# Side-chain swaps in an antibody Fv against a LytTR-type protein

The starting design was an antibody Fv seated mainly on the strands of an HTH LytTR-type domain-containing protein from Bacteroidaceae. All structures and binding effects here were computed, not measured.

Target sequence: MKKFVELKTVEKGNVLVNVNHIVSIESLTDDTLRILLVGSSKDSSMLYYTVSESTETMKRKLWELLL

Starting design: VH: QVQLVQSGAEVKKPGASVKVSCKASGYTFTFYLINWMRQAPGQGLEWMGWIIVRNGRTTYADKFQGRVTFTLDTSISTAYMELSRLRSDDTAVYYCARFTFFYPPTDDSDIWGQGTLVTVSS VL: DVVMTQSPLSLPVTLGQPASISCRSSQSLVDINDHTFLHWYLQKPGQSPQLLIYEASNRFSGVPDRFSGSGSGTDFTLKISRVEAEDVGVYYCMQTRQLPFTFGQGTKLEIK

The two are predicted to dock like this:
């Protein structure tokens, strides 16, 4: 079963994202992250969200889902 | 202080393989991905693919699929690119790079290795 | 694949004069969140490429403010307000909107 995480994005509000599509998570500020996604299709299009969370909180969320 | 250091120049015959190393220092290696590019003499840059260091997943550009392999040794913070069945048009400088396109951290956004010249000649 | 077309390919410039480099993509580089995946690099003679501008218009840390980027969608421009001797090299635009990542052909800037 694929795993999903809910992101609090600036662009679209709360968004449910497939963890397998996350390429990178990078700190923008103490409370803001940039999350790069790649599509699973043959297009392999890139998309990013700006997320209103700390790096520490996001690392814990993703770490728990990947275990 | 953040840097990627690549292995030295190589001269190869057609049909051989080459393996280029890329050693990372000054940052947490497993938090990022490593891209590989090449640049033929007097030509532009070409993206070959990437490896996600956290889990070892690779994506290869279609042109190189089947001839290139990216690997890691995380114990020494090193990435490798191996290109097989070399042809003369594989002569190029090969670069590894850690891309970060999203924010301007103080000084660790985009880091390129110094490049590795691979010459393929008969 | 997204084709990136730069012009001019050769750009001789007098010191202290402005320079402008165009980059056109075969597809939009803007995602559904209005983020732009277009970046500019400078490769100085004998060196690796270095980032100048990310996301079309944002100067990377330490890049002089005489460099500016602009554009939208498929048409992008890098401008140098006053060219200095250290600006010599080859300028590349690169898209990271979709795989494979692709570069423009390069614009060689020289002092004449």

Binder residues carry H: (heavy) or L: (light), and target residues have no prefix. Numbering is sequential along each chain.

The heavy chain covered V23, E26 and L36 and reached the helical residues K59 and L66. The light chain lay along S44 to Y49, hydrogen-bonding to the target backbone. Each candidate was compared with the parent sequence, the best design up to that point.

## H:Y103W, L:D31N and L:N33G

The first candidate combined Y to W at position H:103, D to N at L:31 and N to G at L:33. H:Y103 grazed L28, while L:D31 and L:N33 touched L47 and hydrogen-bonded to the Y48 backbone. It was predicted to bind worse and could not be placed reliably. Disturbing the bonds to Y48 may have contributed.

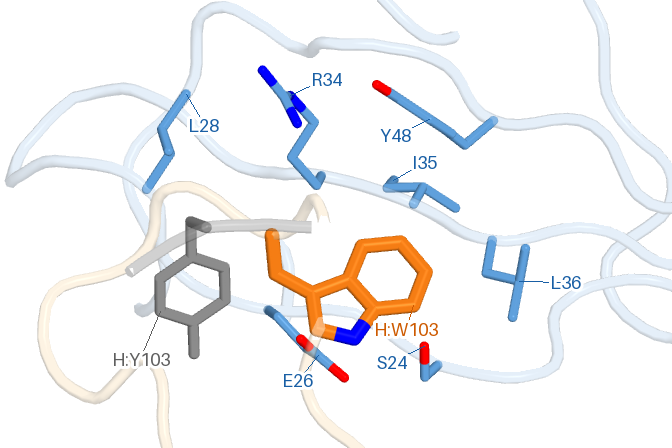
H:Y103W overlaid on the parent's pose near L28 and R34, with the old side chain gray, the new one orange and target residues blue. Only one of the repeated predictions is pictured each time, with dashes for its possible hydrogen bonds; the text goes by what most predictions agree on, which may be fewer bonds.

## H:S109T

S to T at position H:109 added a methyl group to a CDR-H3 residue without lasting target contact. The swap was predicted to destabilize the complex. No dependable pose emerged, and the contacts offered no explanation.

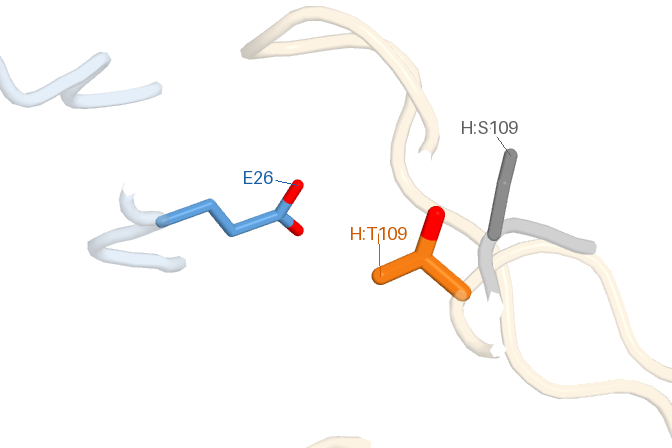
H:S109T on the parent's pose, with E26.

## L:D31F

D to F at position L:31 replaced the aspartate that touched L47 and bonded to the Y48 backbone. The modelled interface deteriorated sharply, leaving the pose uncertain. Phenylalanine cannot form that side-chain hydrogen bond, and its bulk may have fitted poorly.

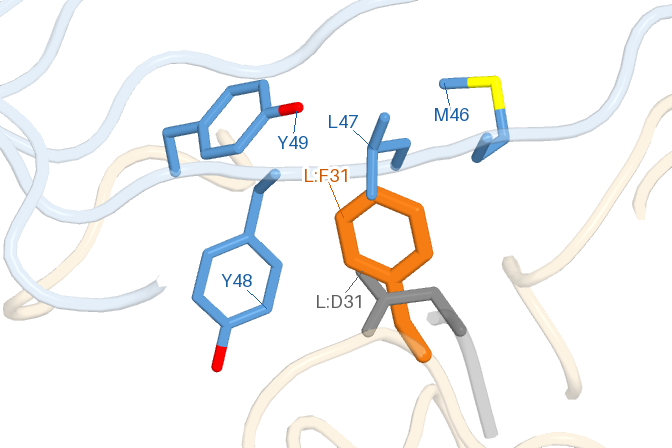
L:D31F on the parent's pose, beside L47 and Y48.

## H:F102S and L:Q98R

F to S at position H:102 came with Q to R at L:98. The phenylalanine lay against E26, R34, L36 and Y48, whereas the glutamine only skimmed D43 to M46. Predicted binding worsened, with no reliable placement. Losing the ring's broad surface was a plausible cause, though the arginine could also have mattered.

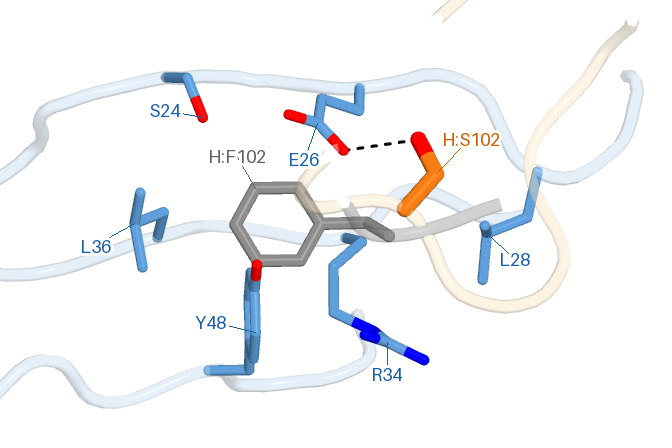
H:F102S among E26, R34, L36 and Y48.

## H:T100I

T to I at position H:100 changed a residue resting against E26. This candidate was predicted to bind worse, and its pose was unresolved. A larger, wholly nonpolar side chain probably made a poor neighbour for the carboxylate.

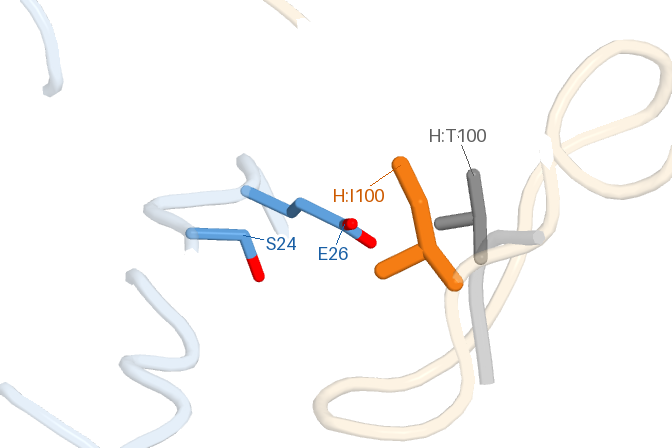
H:T100I on the parent's pose, near S24 and E26.

## H:F102I and L:R97V

F to I at position H:102 replaced the ring over E26, R34, L36 and Y48, and R to V at L:97 altered a residue bonded to the M46 backbone. Together they were predicted to destabilize the complex, and no trustworthy pose resulted. Branched aliphatic side chains may have been poor substitutes for the flat ring, the polar arginine or both.

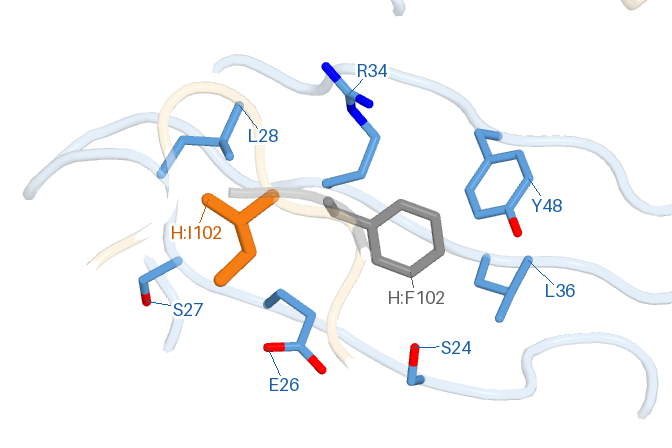
H:F102I with E26, R34, L36 and Y48.

## L:T96V

T to V at position L:96 exchanged a hydroxyl for a methyl on a CDR-L3 residue that brushed M46. The modelled interface improved, and this became the parent sequence. Valine still only brushed M46, while L:N33 lost contact with L47 and L:H35 lost its hydrogen bond to E11. These contacts did not explain the gain; better packing within the binder was one possibility.

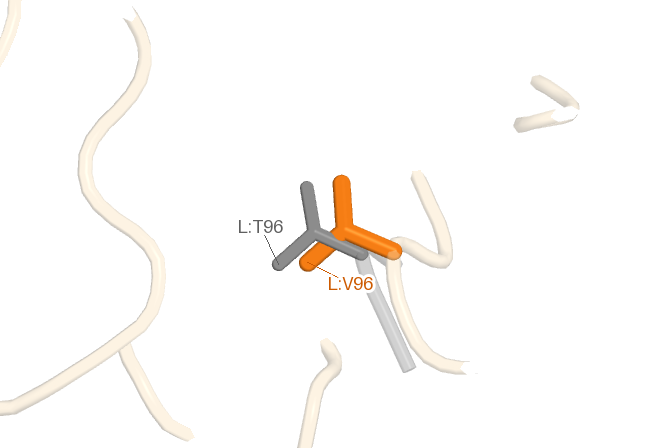
L:T96V, with no target residue close enough to draw.

## H:R54F, H:S109T and L:F37Y

This candidate carried R to F at position H:54, S to T at H:109 and F to Y at L:37. In the parent, H:R54 bonded to the V19 and I22 backbones, H:S109 grazed E26, and L:F37 covered M46 to Y48. It was predicted to bind better, so all three swaps were kept.

H:F54 packed against L66 and H:T109 against E26. L:Y37 still touched M46 and Y48 and added a hydrogen bond to the Y48 backbone. Elsewhere, H:R98 formed a salt bridge with E26 and L:I32 met L47. A ring beside leucine and a hydroxyl beside backbone both made chemical sense, but no swap could be credited individually. H:T109 alone had fared worse on the starting design.

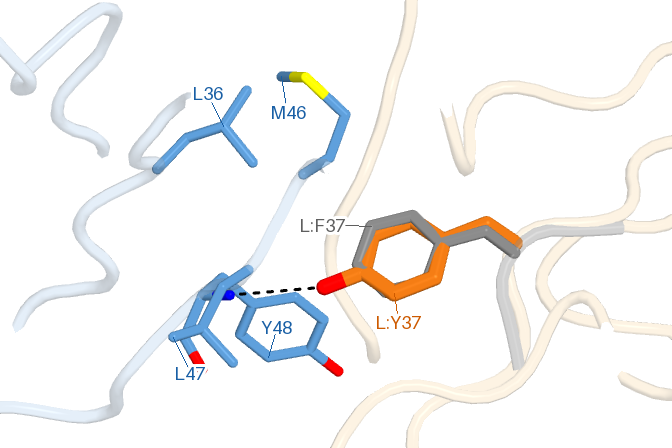
L:F37Y beside L36, M46, L47 and Y48.

## H:I52V, H:F54S and H:R98S

The swaps were I to V at position H:52, F to S at H:54 and R to S at H:98, whose partners had been V23, L66 and E26 respectively. The modelled interface deteriorated. Valine scarcely reached V23 and neither serine held a contact. H:F31 lost its backbone bond to I25, although H:R57 gained a bond to the I22 backbone. The shorter side chains probably gave up useful packing and charge pairing.

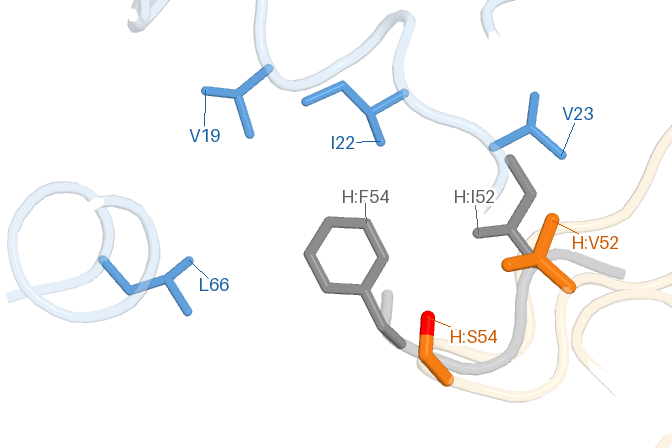
H:I52V and H:F54S near V23 and L66.

## H:T106S, L:Y37G and L:L99I

T to S at position H:106 accompanied Y to G at L:37 and L to I at L:99. The threonine skimmed E26 to L28, the tyrosine engaged M46 and Y48, and the leucine paired its backbone with S44. The combination was predicted to destabilize the complex. L:I99 kept S44 and added V38, but H:S106 and L:G37 made no lasting contact, and the E26 salt bridge disappeared. Removing the tyrosine seemed the likeliest cost.

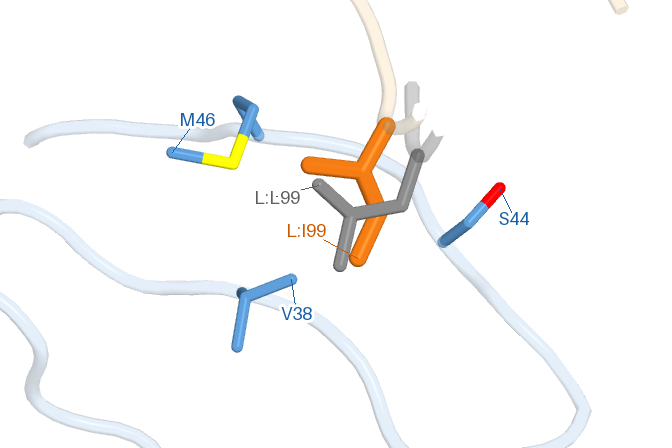
L:L99I with V38, S44 and M46.

## H:F31K, H:I52L and L:R97L

Here F to K at position H:31 joined I to L at H:52 and R to L at L:97. H:F31 touched I25, K59 and L62 and shared a backbone bond with I25; H:I52 touched V23, and L:R97 bonded to M46. Binding was predicted to be far worse, with no credible pose. A lysine near K59 may have traded packing for repulsion, though the other swaps could share the blame.

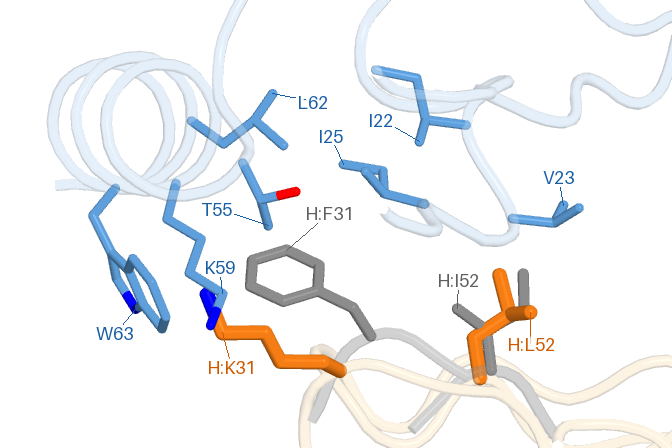
H:F31K and H:I52L on the parent's pose, near V23, I25, K59 and L62.

## H:L33N

L to N at position H:33 put an amide where leucine had rested on V23. The candidate was predicted to bind worse. Asparagine still touched V23 and H:F54 reached L62, but H:F31 left L62, H:P104 left L28, and the E26 salt bridge broke. A polar group was probably ill suited to the nonpolar surface of V23.

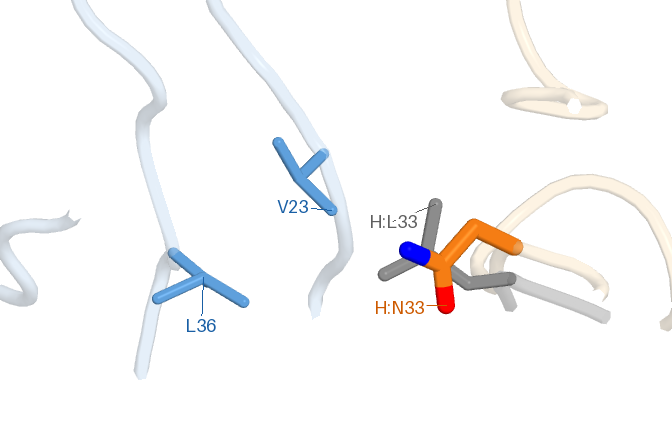
H:L33N beside V23 and L36.

## H:F102Y and L:H35N

F to Y at position H:102 was paired with H to N at L:35. The phenylalanine contacted E26, R34, I35, L36 and Y48, and the histidine touched E11 and bonded to Y48. A large deterioration of the modelled interface followed. H:Y102 gained L28 but lost I35 and L36, while L:N35 kept only its packing with Y48. The hydroxyl may have displaced the ring, or asparagine may have been too short to replace histidine.

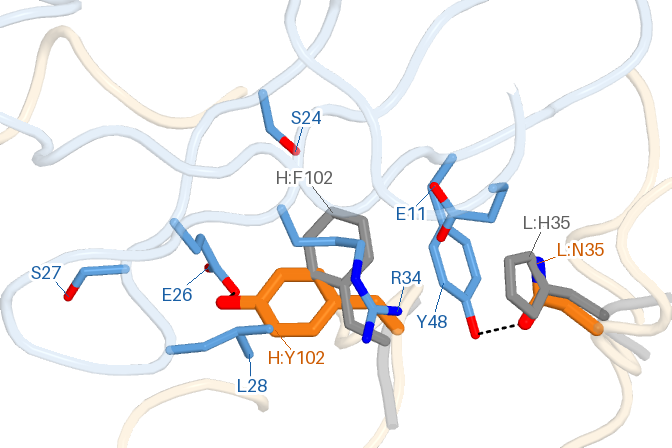
H:F102Y and L:H35N with E11, L28, R34 and Y48.

## L:H35I, L:Y37F and L:R97L

This candidate combined H to I at position L:35, Y to F at L:37 and R to L at L:97. The histidine and tyrosine had hydrogen-bonded to Y48, and the arginine to M46. The swaps were predicted to destabilize the complex severely, and the pose became uncertain. None of the new side chains can hydrogen-bond, which suggested that this strand needed polar partners.

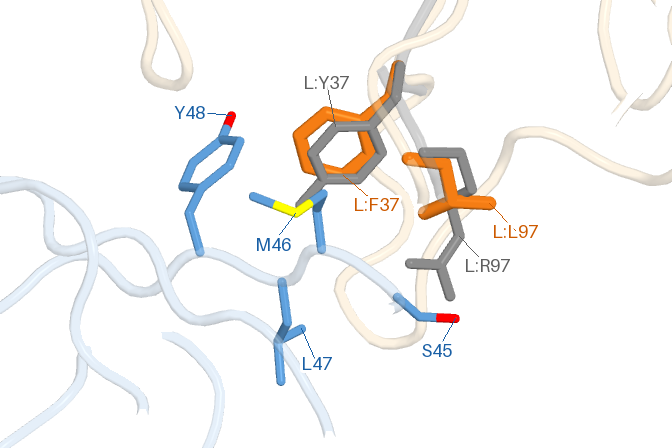
L:Y37F and L:R97L on the parent's pose, along S45 to Y48.

## H:T106K

T to K at position H:106 lengthened a residue lightly touching E26, S27 and L28. Predicted binding was essentially unchanged, and the parent sequence stayed. Lysine formed a salt bridge with target D30, but H:R57 lost N20, H:F102 lost I35 and H:P104 lost L28. Those losses may have offset the new charge pair.

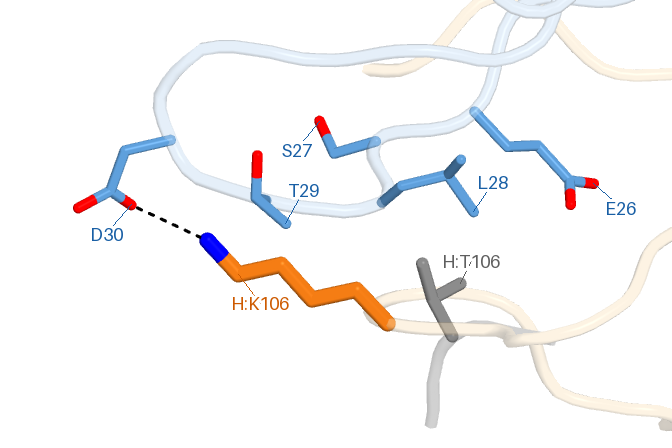
H:T106K beside target residues E26 to D30.

## H:F54Y

F to Y at position H:54 added a hydroxyl to the ring against L66. The modelled interface deteriorated. Tyrosine kept L66 and reached W63, yet H:F31 lost L62, and both H:R98 and H:T109 lost their interactions with E26. Accommodating the hydroxyl may have shifted the heavy chain.

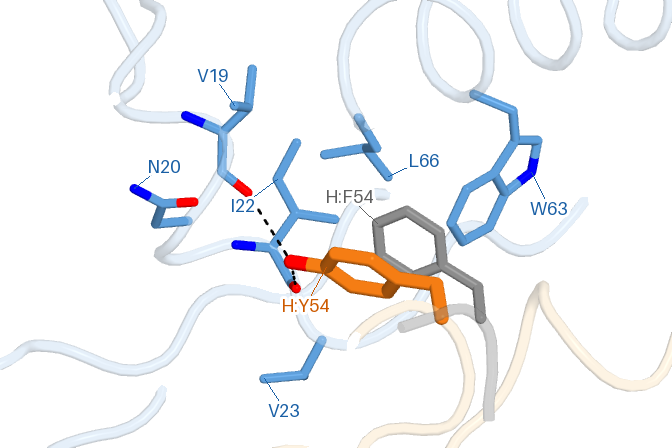
H:F54Y near I22, V23, W63 and L66.

## H:T30N and L:E55S

T to N at position H:30 came with E to S at L:55. The threonine had no lasting contact, while the glutamate touched and hydrogen-bonded to Y48. The candidate was predicted to bind better, and both swaps were kept.

Neither new residue held a target contact. Instead, H:F54 gained V23, H:T106 packed against E26, and the H:P104 backbone bonded to R34, while contacts with L62, I35 and L28 lapsed. The benefit may have come indirectly from loops settling differently, and could not be assigned to either swap.

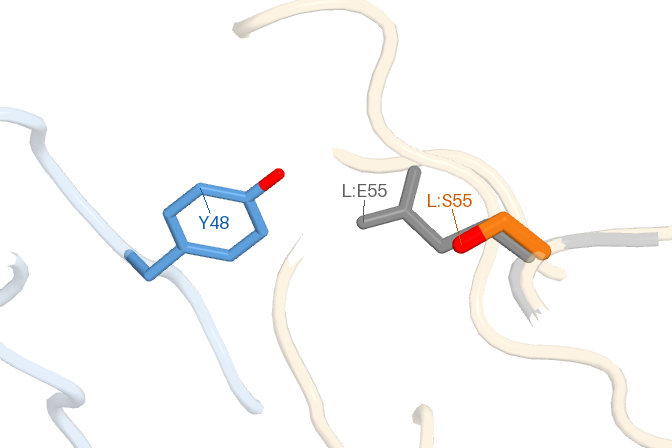
L:E55S beside Y48.

## The final design and what the target wants

The best design carried H:N30, H:F54, H:T109, L:Y37, L:S55 and L:V96. It was predicted to bind far better than the start, with moderate confidence in the modelled interface.

Final design: VH: QVQLVQSGAEVKKPGASVKVSCKASGYTFNFYLINWMRQAPGQGLEWMGWIIVFNGRTTYADKFQGRVTFTLDTSISTAYMELSRLRSDDTAVYYCARFTFFYPPTDDTDIWGQGTLVTVSS VL: DVVMTQSPLSLPVTLGQPASISCRSSQSLVDINDHTYLHWYLQKPGQSPQLLIYSASNRFSGVPDRFSGSGSGTDFTLKISRVEAEDVGVYYCMQVRQLPFTFGQGTKLEIK

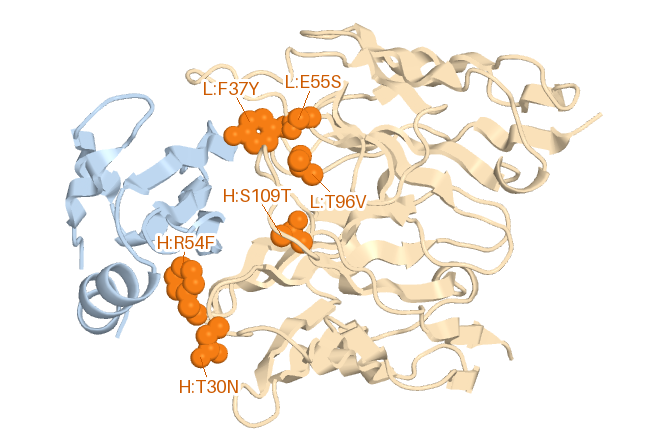
The final complex, with the target pale blue, the binder pale orange and side chains that differ from the start as orange spheres.

On the heavy chain, the predictions favored nonpolar packing: H:L33, H:W50 and H:I52 around V23, H:F31 against I25 and K59, H:F54 against L66, and H:F102 across E26, R34, L36 and Y48. They also favored polar company for E26, with threonine at H:100 and a salt bridge from H:R98.

On the light chain, they favored hydrogen bonds to the target backbone, from L:N33 and L:Y37 to Y48, L:R97 to M46 and the L:L99 backbone to S44, with polar L:D31 and L:H35 alongside. Valine was preferred to threonine at L:96 despite minimal contact.

Single swaps argued against phenylalanine at L:31, isoleucine at H:100, asparagine at H:33 and tyrosine in place of H:F54. Combined swaps argued, less directly, against replacing H:F31 or H:F102 and against stripping the polar side chains facing M46 and Y48.